User: The target is a UPF0033 domain-containing protein from Gammaproteobacteria, and the binder is a 78-residue minibinder.

Target sequence: MNDPNQQLPRIAYEEITTHVVTTDVDASGLRCPLPLLRAKQTLRELASGELLRVRATDAGSVRDFYAFAEISGHALEGFCEQDGCYLYLLRKK

Starting binder: HNYGRDLEELEAFLAYVEERSDDEPAKFGFRSMVNAFGAWHAMYVRHGGRLSPEDMEFFVDILDFALEYAAFFRKALQ

Modelled complex:
Amino acid sequence: MNDPNQQLPRIAYEEITTHVVTTDVDASGLRCPLPLLRAKQTLRELASGELLRVRATDAGSVRDFYAFAEISGHALEGFCEQDGCYLYLLRKK
Amino acid sequence: HNYGRDLEELEAFLAYVEERSDDEPAKFGFRSMVNAFGAWHAMYVRHGGRLSPEDMEFFVDILDFALEYAAFFRKALQ
Repeated sequence: MNDPNQQLPRIAYEEITTHVVTTDVDASGLRCPLPLLRAKQTLRELASGELLRVRATDAGSVRDFYAFAEISGHALEGFCEQDGCYLYLLRKK
Repeated sequence: HNYGRDLEELEAFLAYVEERSDDEPAKFGFRSMVNAFGAWHAMYVRHGGRLSPEDMEFFVDILDFALEYAAFFRKALQ
């Protein structure tokens, strides 16, 4: 059962990079699970409804962020994969 | 605090979840966090339970992540 790609909220690179967010997390160069750990740490500081953008370069982060949204209740509202870069928009529950 | 007991309990529950759940993304996340906790626990033990404050923060955060996955699966597999 490989289902994360069926439910990813894909949006264009220009849309995700110009989106208005509360804060950015740059997890480039970090291997799993560190990108998600950084995002979770930052989410502790956000109020309900605030938006986080995460940049990662480890392909394993895609499954990490999908699974995290599922278990946490935070909303994965945007995803883009381009040129070895993975971008995520997460809305704090 | 007995982090070794936390690791043993998480490893046992992960084994149960691997057998019972079809949720491959969540299982991957849980497995990854338990493995990461195990590696950090080995480092914690090697240093006599004296990690830097920064390393202790990462260690505890990884445990909390693993526990969050465990809580998810306890609810999902009831």

What is the site like?

Expert: It is mostly helical. The target's P33, L34, L36, L37, F68 and I71 offer a hydrophobic surface, accompanied by basic K40, R44 and R63 and acidic D64 and E70. All structures and outcomes here come from comparing computed models of the interface, not from measurement.

User: With the starting binder as the baseline, what do E68S and Y69S do?

Expert: This variant is predicted to bind worse. The binder's third helix trades an acid and an aromatic ring for small serines. Neither design has a reliable placement on the target, so contacts cannot explain the loss.

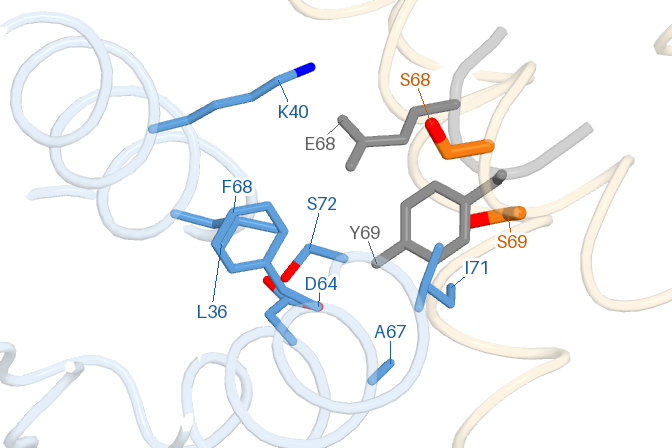
E68S and Y69S are shown near target K40, F68 and I71, with old side chains gray, new ones orange and target residues blue. Each close-up shows one of several predicted models, with close polar atoms joined by dashes; the text counts only contacts that most of the models share.

User: What about F28V with F72N?

Expert: Computed binding goes down. The binder's second and third helices each lose an aromatic ring, but the binding position remains too uncertain to say what either ring touches.

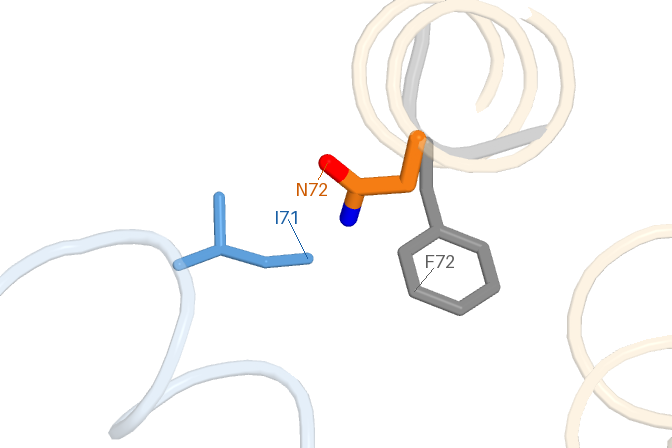
F72N is shown beside target I71, with the old binder laid onto the new pose.

User: And I62L with F65L?

Expert: Predicted binding is far stronger, and this becomes the baseline. The binder now takes a well-defined position, with L62 against target L37 and L65 against target L36, K40 and F68. Both third-helix swaps stay hydrophobic, so better shape matching is a plausible reason, though neither can be credited alone.

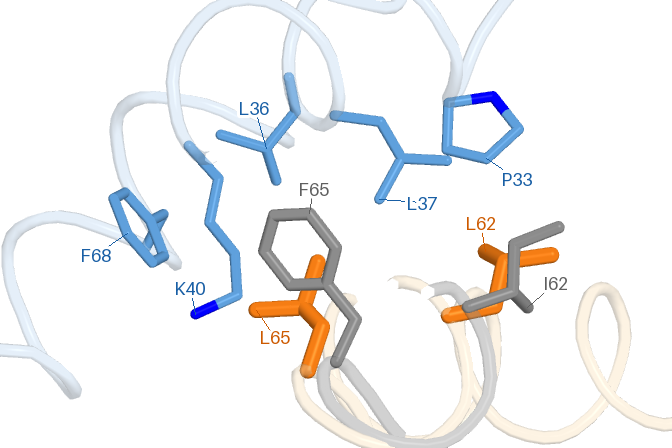
I62L and F65L are shown with target P33, L36, L37, K40 and F68.

User: How do D23N and F28G fare on that baseline?

Expert: They are predicted to weaken binding. In a binder loop, N23 replaces a like-charge encounter with target E70 by a hydrogen bond. However, G28 gives up most of the contact with target R63, binder Y69 loses its hydrogen bond to the backbone of target F68, and binder F72 leaves target E70. These losses may outweigh the new bond.

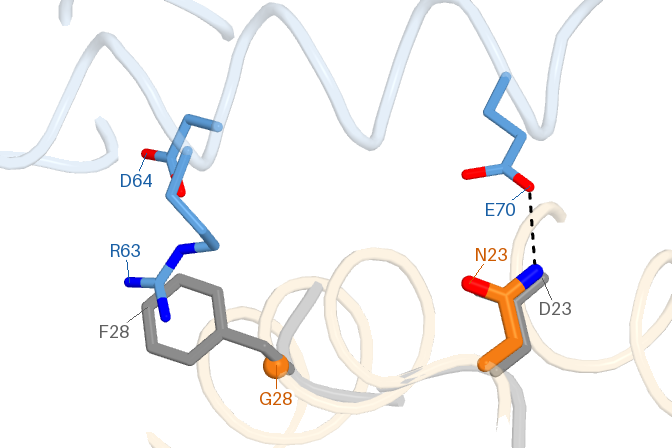
D23N and F28G are shown with target R63, D64 and E70.

User: What happens with F28Y and F72I?

Expert: The variant is predicted to bind far worse. In the baseline, binder F28 rests on target R63, and binder F72 on target E70 and I71. With an added hydroxyl at one position and a branched chain at the other, the binder has no reliable placement, leaving the cause unresolved.

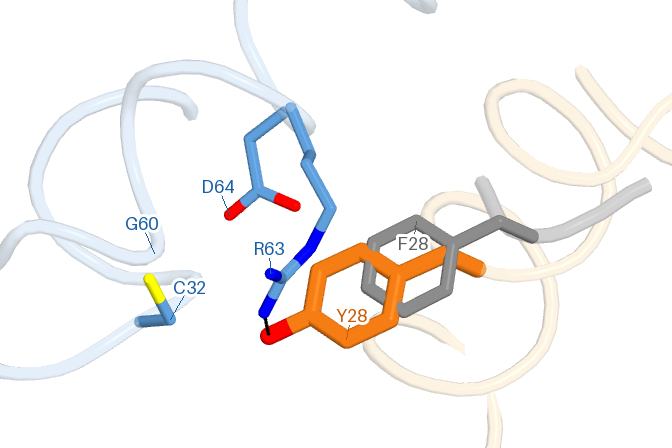
F28Y is shown with target C32, G60, R63 and D64.

User: And D61W with L65Y?

Expert: Computed binding drops sharply, and the pose becomes uncertain. Baseline D61 hydrogen-bonds to target Q41 and forms a salt bridge with target R44, a charge pairing tryptophan cannot make. Tyrosine may also be too bulky where binder L65 meets target L36, K40 and F68.

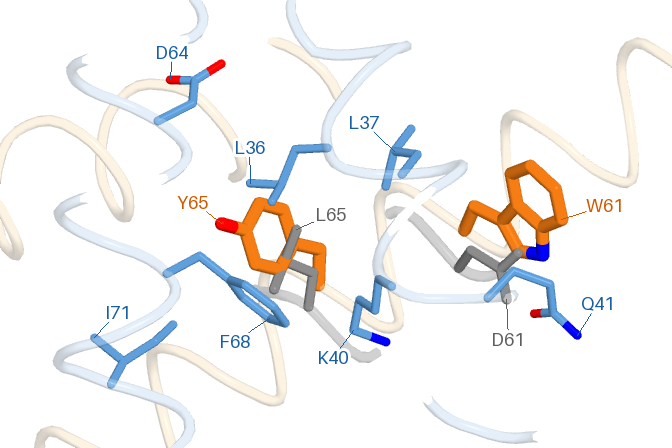
D61W and L65Y are shown with target L36, L37, K40, Q41 and F68.

User: What do L62A and E68K do?

Expert: They are expected to reduce affinity greatly. Binder A62 hardly reaches target L37. The charge reversal removes binder E68's salt bridge with target K40 and most of its contact with target I71. Binder D61 picks up K40, but the binder also loses Y69's hydrogen bond and F72's contact with target E70.

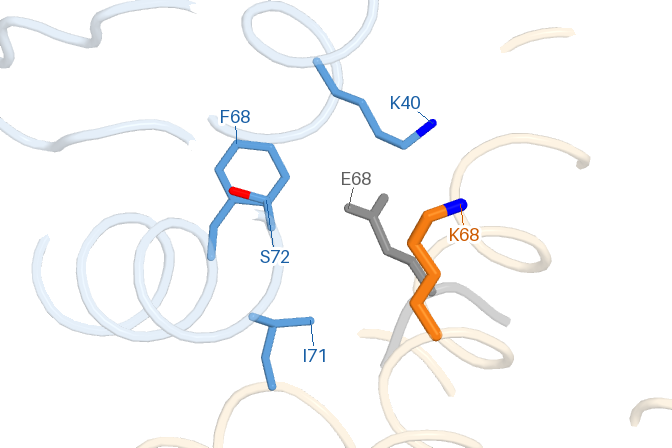
E68K is shown with target K40, F68, I71 and S72.

User: How about M33Q with D61S?

Expert: Predicted binding is much weaker. Polar Q33 only grazes target P33, where methionine had packed. Binder S61 touches target L37 but lacks aspartate's bonds to target Q41 and R44. The binder's A36 and L62 also lose their packing, and Y69 its hydrogen bond, so the damage may be spread widely.

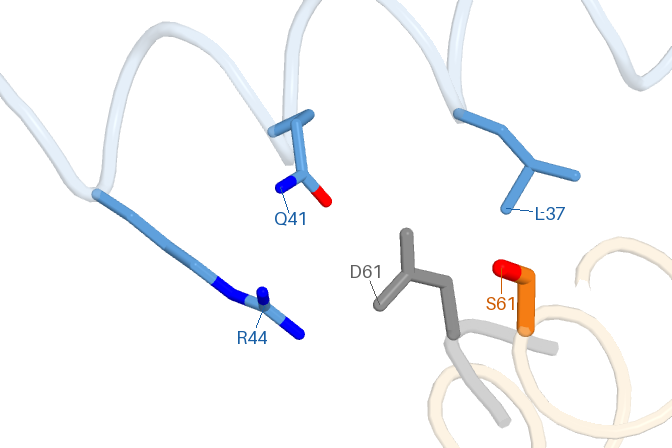
D61S is shown with target L37, Q41 and R44.

User: And E57N with L65Y?

Expert: This variant is predicted to bind far worse, with no dependable pose. Binder E57 only brushes target Q41, whereas L65 sits against target L36, K40 and F68. Tyrosine is therefore the likelier cause, consistent with the uncertain poses of the other designs with an aromatic ring there.

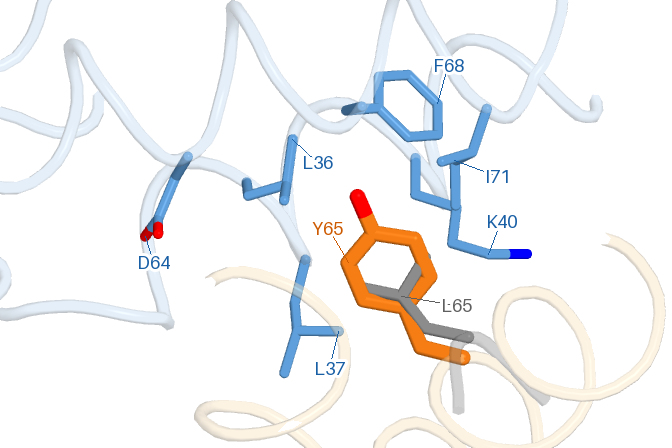
L65Y is shown with target L36, L37, K40 and F68.

User: What about E57T and F72H?

Expert: Computed binding falls steeply. Binder position 57 stays marginal to target Q41, while H72 keeps contact with target I71 but loses E70. The smaller, more polar ring may cover this patch less well, although the contact change is modest for so large an effect.

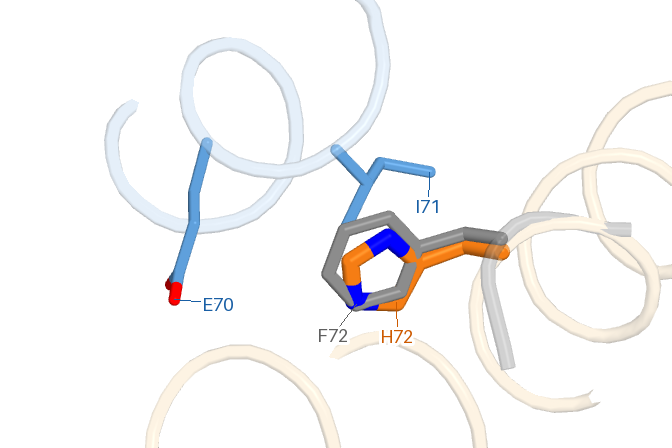
F72H is shown with target E70 and I71.

User: What do G29I and F58W do?

Expert: They are predicted to weaken binding greatly. Binder I29 adds packing against target P33 and D64, and W58 keeps target L37 while trading L34 for R38. Elsewhere, binder P25 shifts from target Y66 to R63, binder Y69 loses its hydrogen bond, and binder F72 leaves target E70. The extra bulk seems to disturb the wider fit.

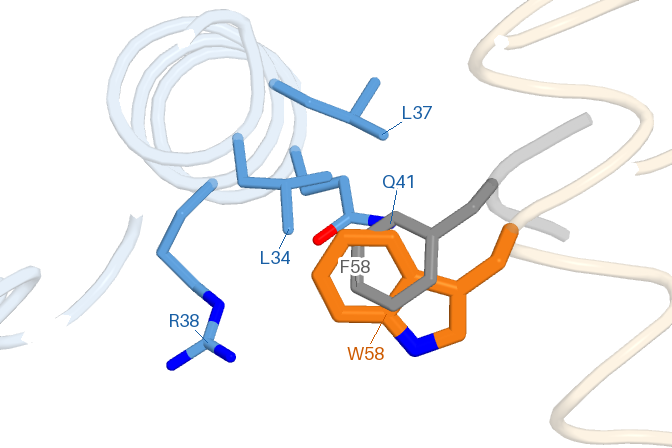
F58W is shown with target L34, L37, R38 and Q41.

User: And D23N with F58T?

Expert: Predicted binding is about the same, so the baseline stays. Binder N23 removes a negative charge near target E70 but scarcely contacts it. Binder T58 keeps target L37 and loses L34, while binder F72 loses target E70. Relief of repulsion may offset the lost packing.

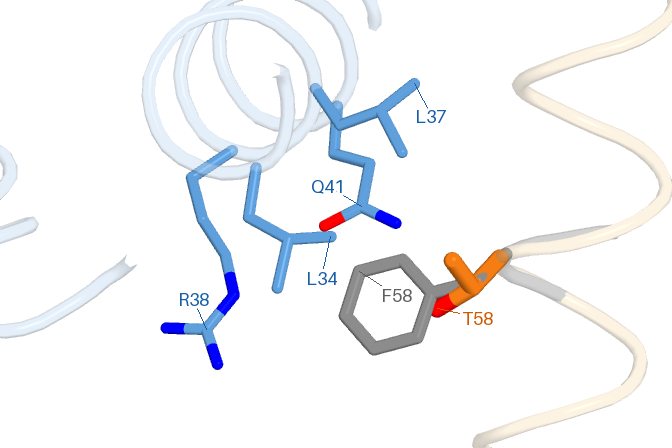
F58T is shown with target L34, L37, R38 and Q41.

User: How about G29S with M33I?

Expert: The pair is expected to enhance affinity, and it joins the baseline. On the binder's second helix, G29 barely reached target A67, whereas S29 sits against target D64 and hydrogen-bonds to it. Binder I33 preserves the packing on target P33. The new bond plausibly helps, even though binder Y69 loses its own hydrogen bond and its contact with target A67.

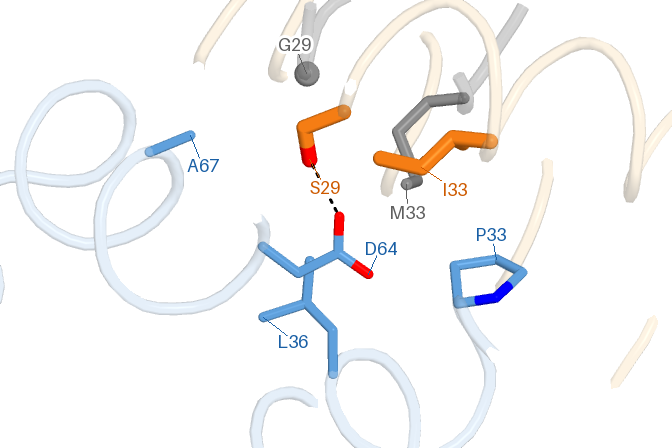
G29S and M33I are shown with target P33, L36, D64 and A67.

User: What do D23N and F58T do on this baseline?

Expert: Here they are predicted to strengthen binding, and both are carried forward. Binder N23 now hydrogen-bonds to target E70, replacing the like-charge encounter. Binder T58 only skims target L34 and L37, where phenylalanine had packed, but binder D61 gains contact with L37. The value of these swaps apparently depends on the surrounding interface.

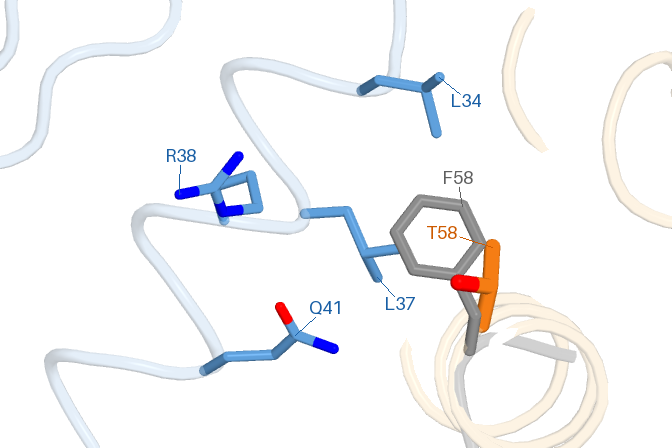
F58T is shown beside target L34, L37, R38 and Q41.

User: And T58F with F72T?

Expert: Computed binding goes down. The restored binder F58 lies against target L37, R38 and Q41. Binder T72 touches target I71 and hydrogen-bonds to its backbone, but loses target E70. The added contacts may not compensate for the missing ring at 72, though either swap could be responsible.

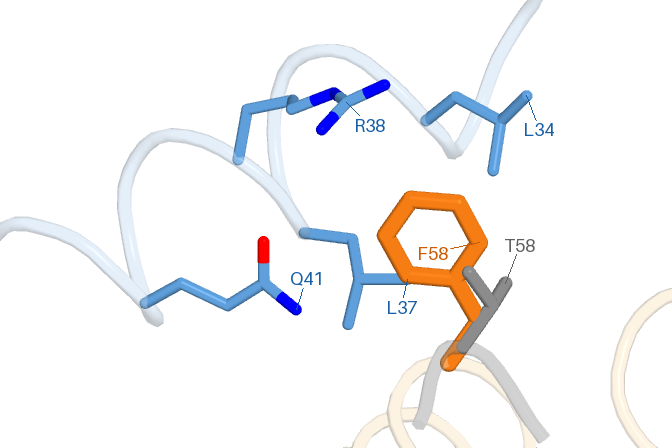
T58F is shown with target L34, L37, R38 and Q41.

User: What happens with F28D and E68D?

Expert: Predicted binding is essentially unchanged, and neither is kept. Binder D28 still lies against target R63, whose positive charge may suit an acid. The shorter D68 retains the salt bridge to target K40, and the binder's own D64 gains packing against that lysine.

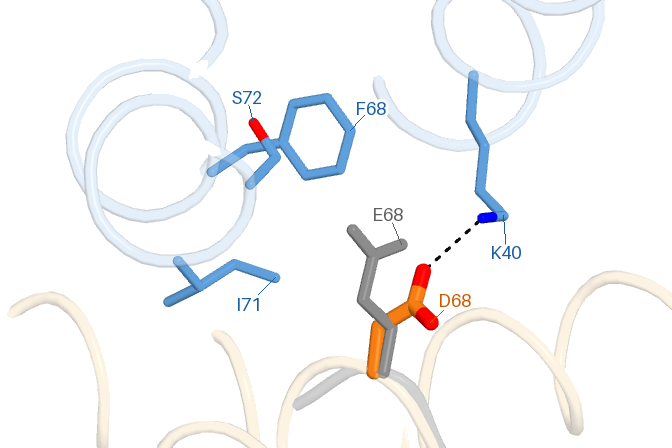
E68D is shown with target K40, F68, I71 and S72.

User: How about P25W with L65E?

Expert: Computed binding holds roughly level, so the baseline stands. Binder W25 keeps proline's contacts with target P4 and Y66 and adds N5, L8, V62 and R63. Binder E65 loses target L36 but still touches K40 and F68, forming a salt bridge with K40 as binder E68 loses its own. Gains and losses may cancel.

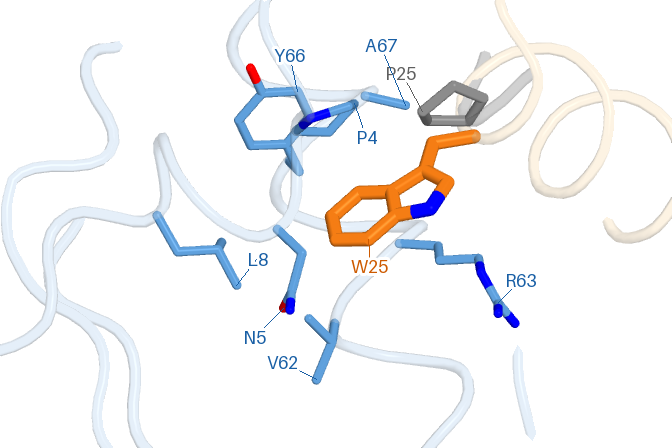
P25W is shown with target P4, N5, L8, V62, R63 and Y66.

User: And D22N with F28D?

Expert: The variant is predicted to bind about as well as the baseline, which stays. Binder loop position 22 has no steady target contact with either side chain, and D28 again rests on target R63. This suggests that binder position 28 does not need a ring.

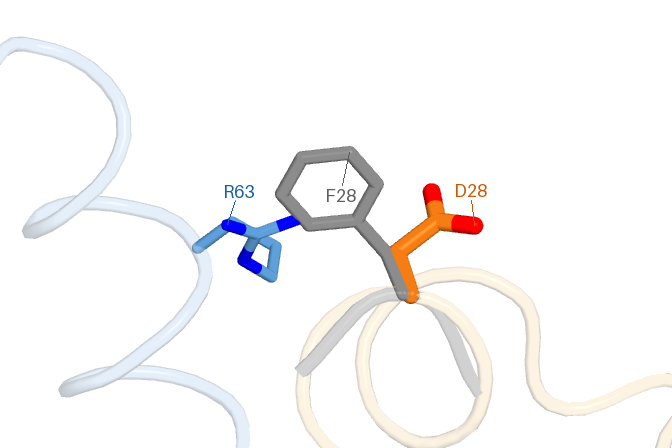
F28D is shown beside target R63.

User: What do P25N and S29A do?

Expert: Predicted binding is weaker. Binder N25 hydrogen-bonds to the backbone of target N2 and touches P4, R63 and Y66, but binder A29 loses the hydrogen bond and most of the packing with target D64. That points to the serine hydroxyl as useful, although losing proline could also matter.

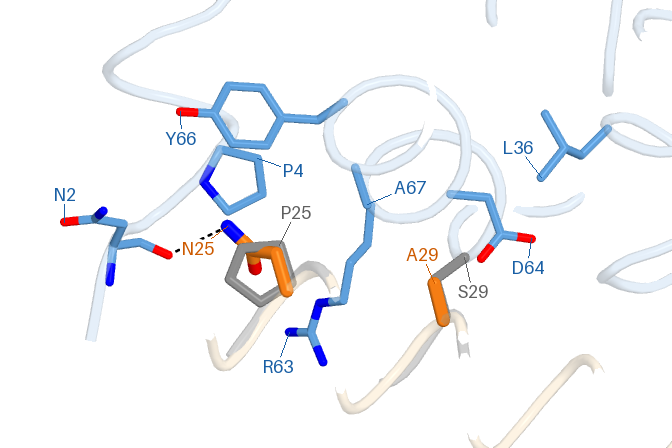
P25N and S29A are shown with target N2, P4, R63, D64 and Y66.

User: Which design comes out best overall?

Expert: The baseline carrying D23N, G29S, M33I, F58T, I62L and F65L. It is predicted to bind far better than the start, with a confidently modelled interface.

Final binder: HNYGRDLEELEAFLAYVEERSDNEPAKFSFRSIVNAFGAWHAMYVRHGGRLSPEDMETFVDLLDLALEYAAFFRKALQ

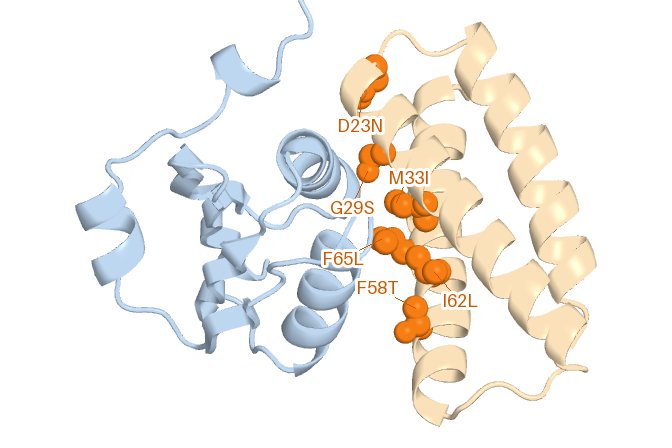
The whole final complex is shown with the target pale blue, the binder pale orange and side chains that differ from the start as orange spheres.

User: What does this target want from a binder?

Expert: The predictions favor a closely fitted hydrophobic center. Binder L62 and L65 cover target L36, L37 and F68, binder I33 and A36 meet target P33, and binder W40 meets target L34. Aromatic Y69 and F72 on the binder cover target I71.

Around that center, they favor complementary polar groups: binder D61 for target Q41 and R44, acids at binder 64 and 68 for target K40, and neutral hydrogen-bond donors at binder 23 and 29 for target E70 and D64, respectively. Binder position 28 accepts phenylalanine or aspartate against target R63, and threonine suffices at binder 58.

On the binder, the predictions argue against an aromatic ring at 65, added bulk at 29 and 58 together, removing the acid at 61 or 68, and replacing F72. Because the swaps come in pairs, each of these single-position preferences remains an inference.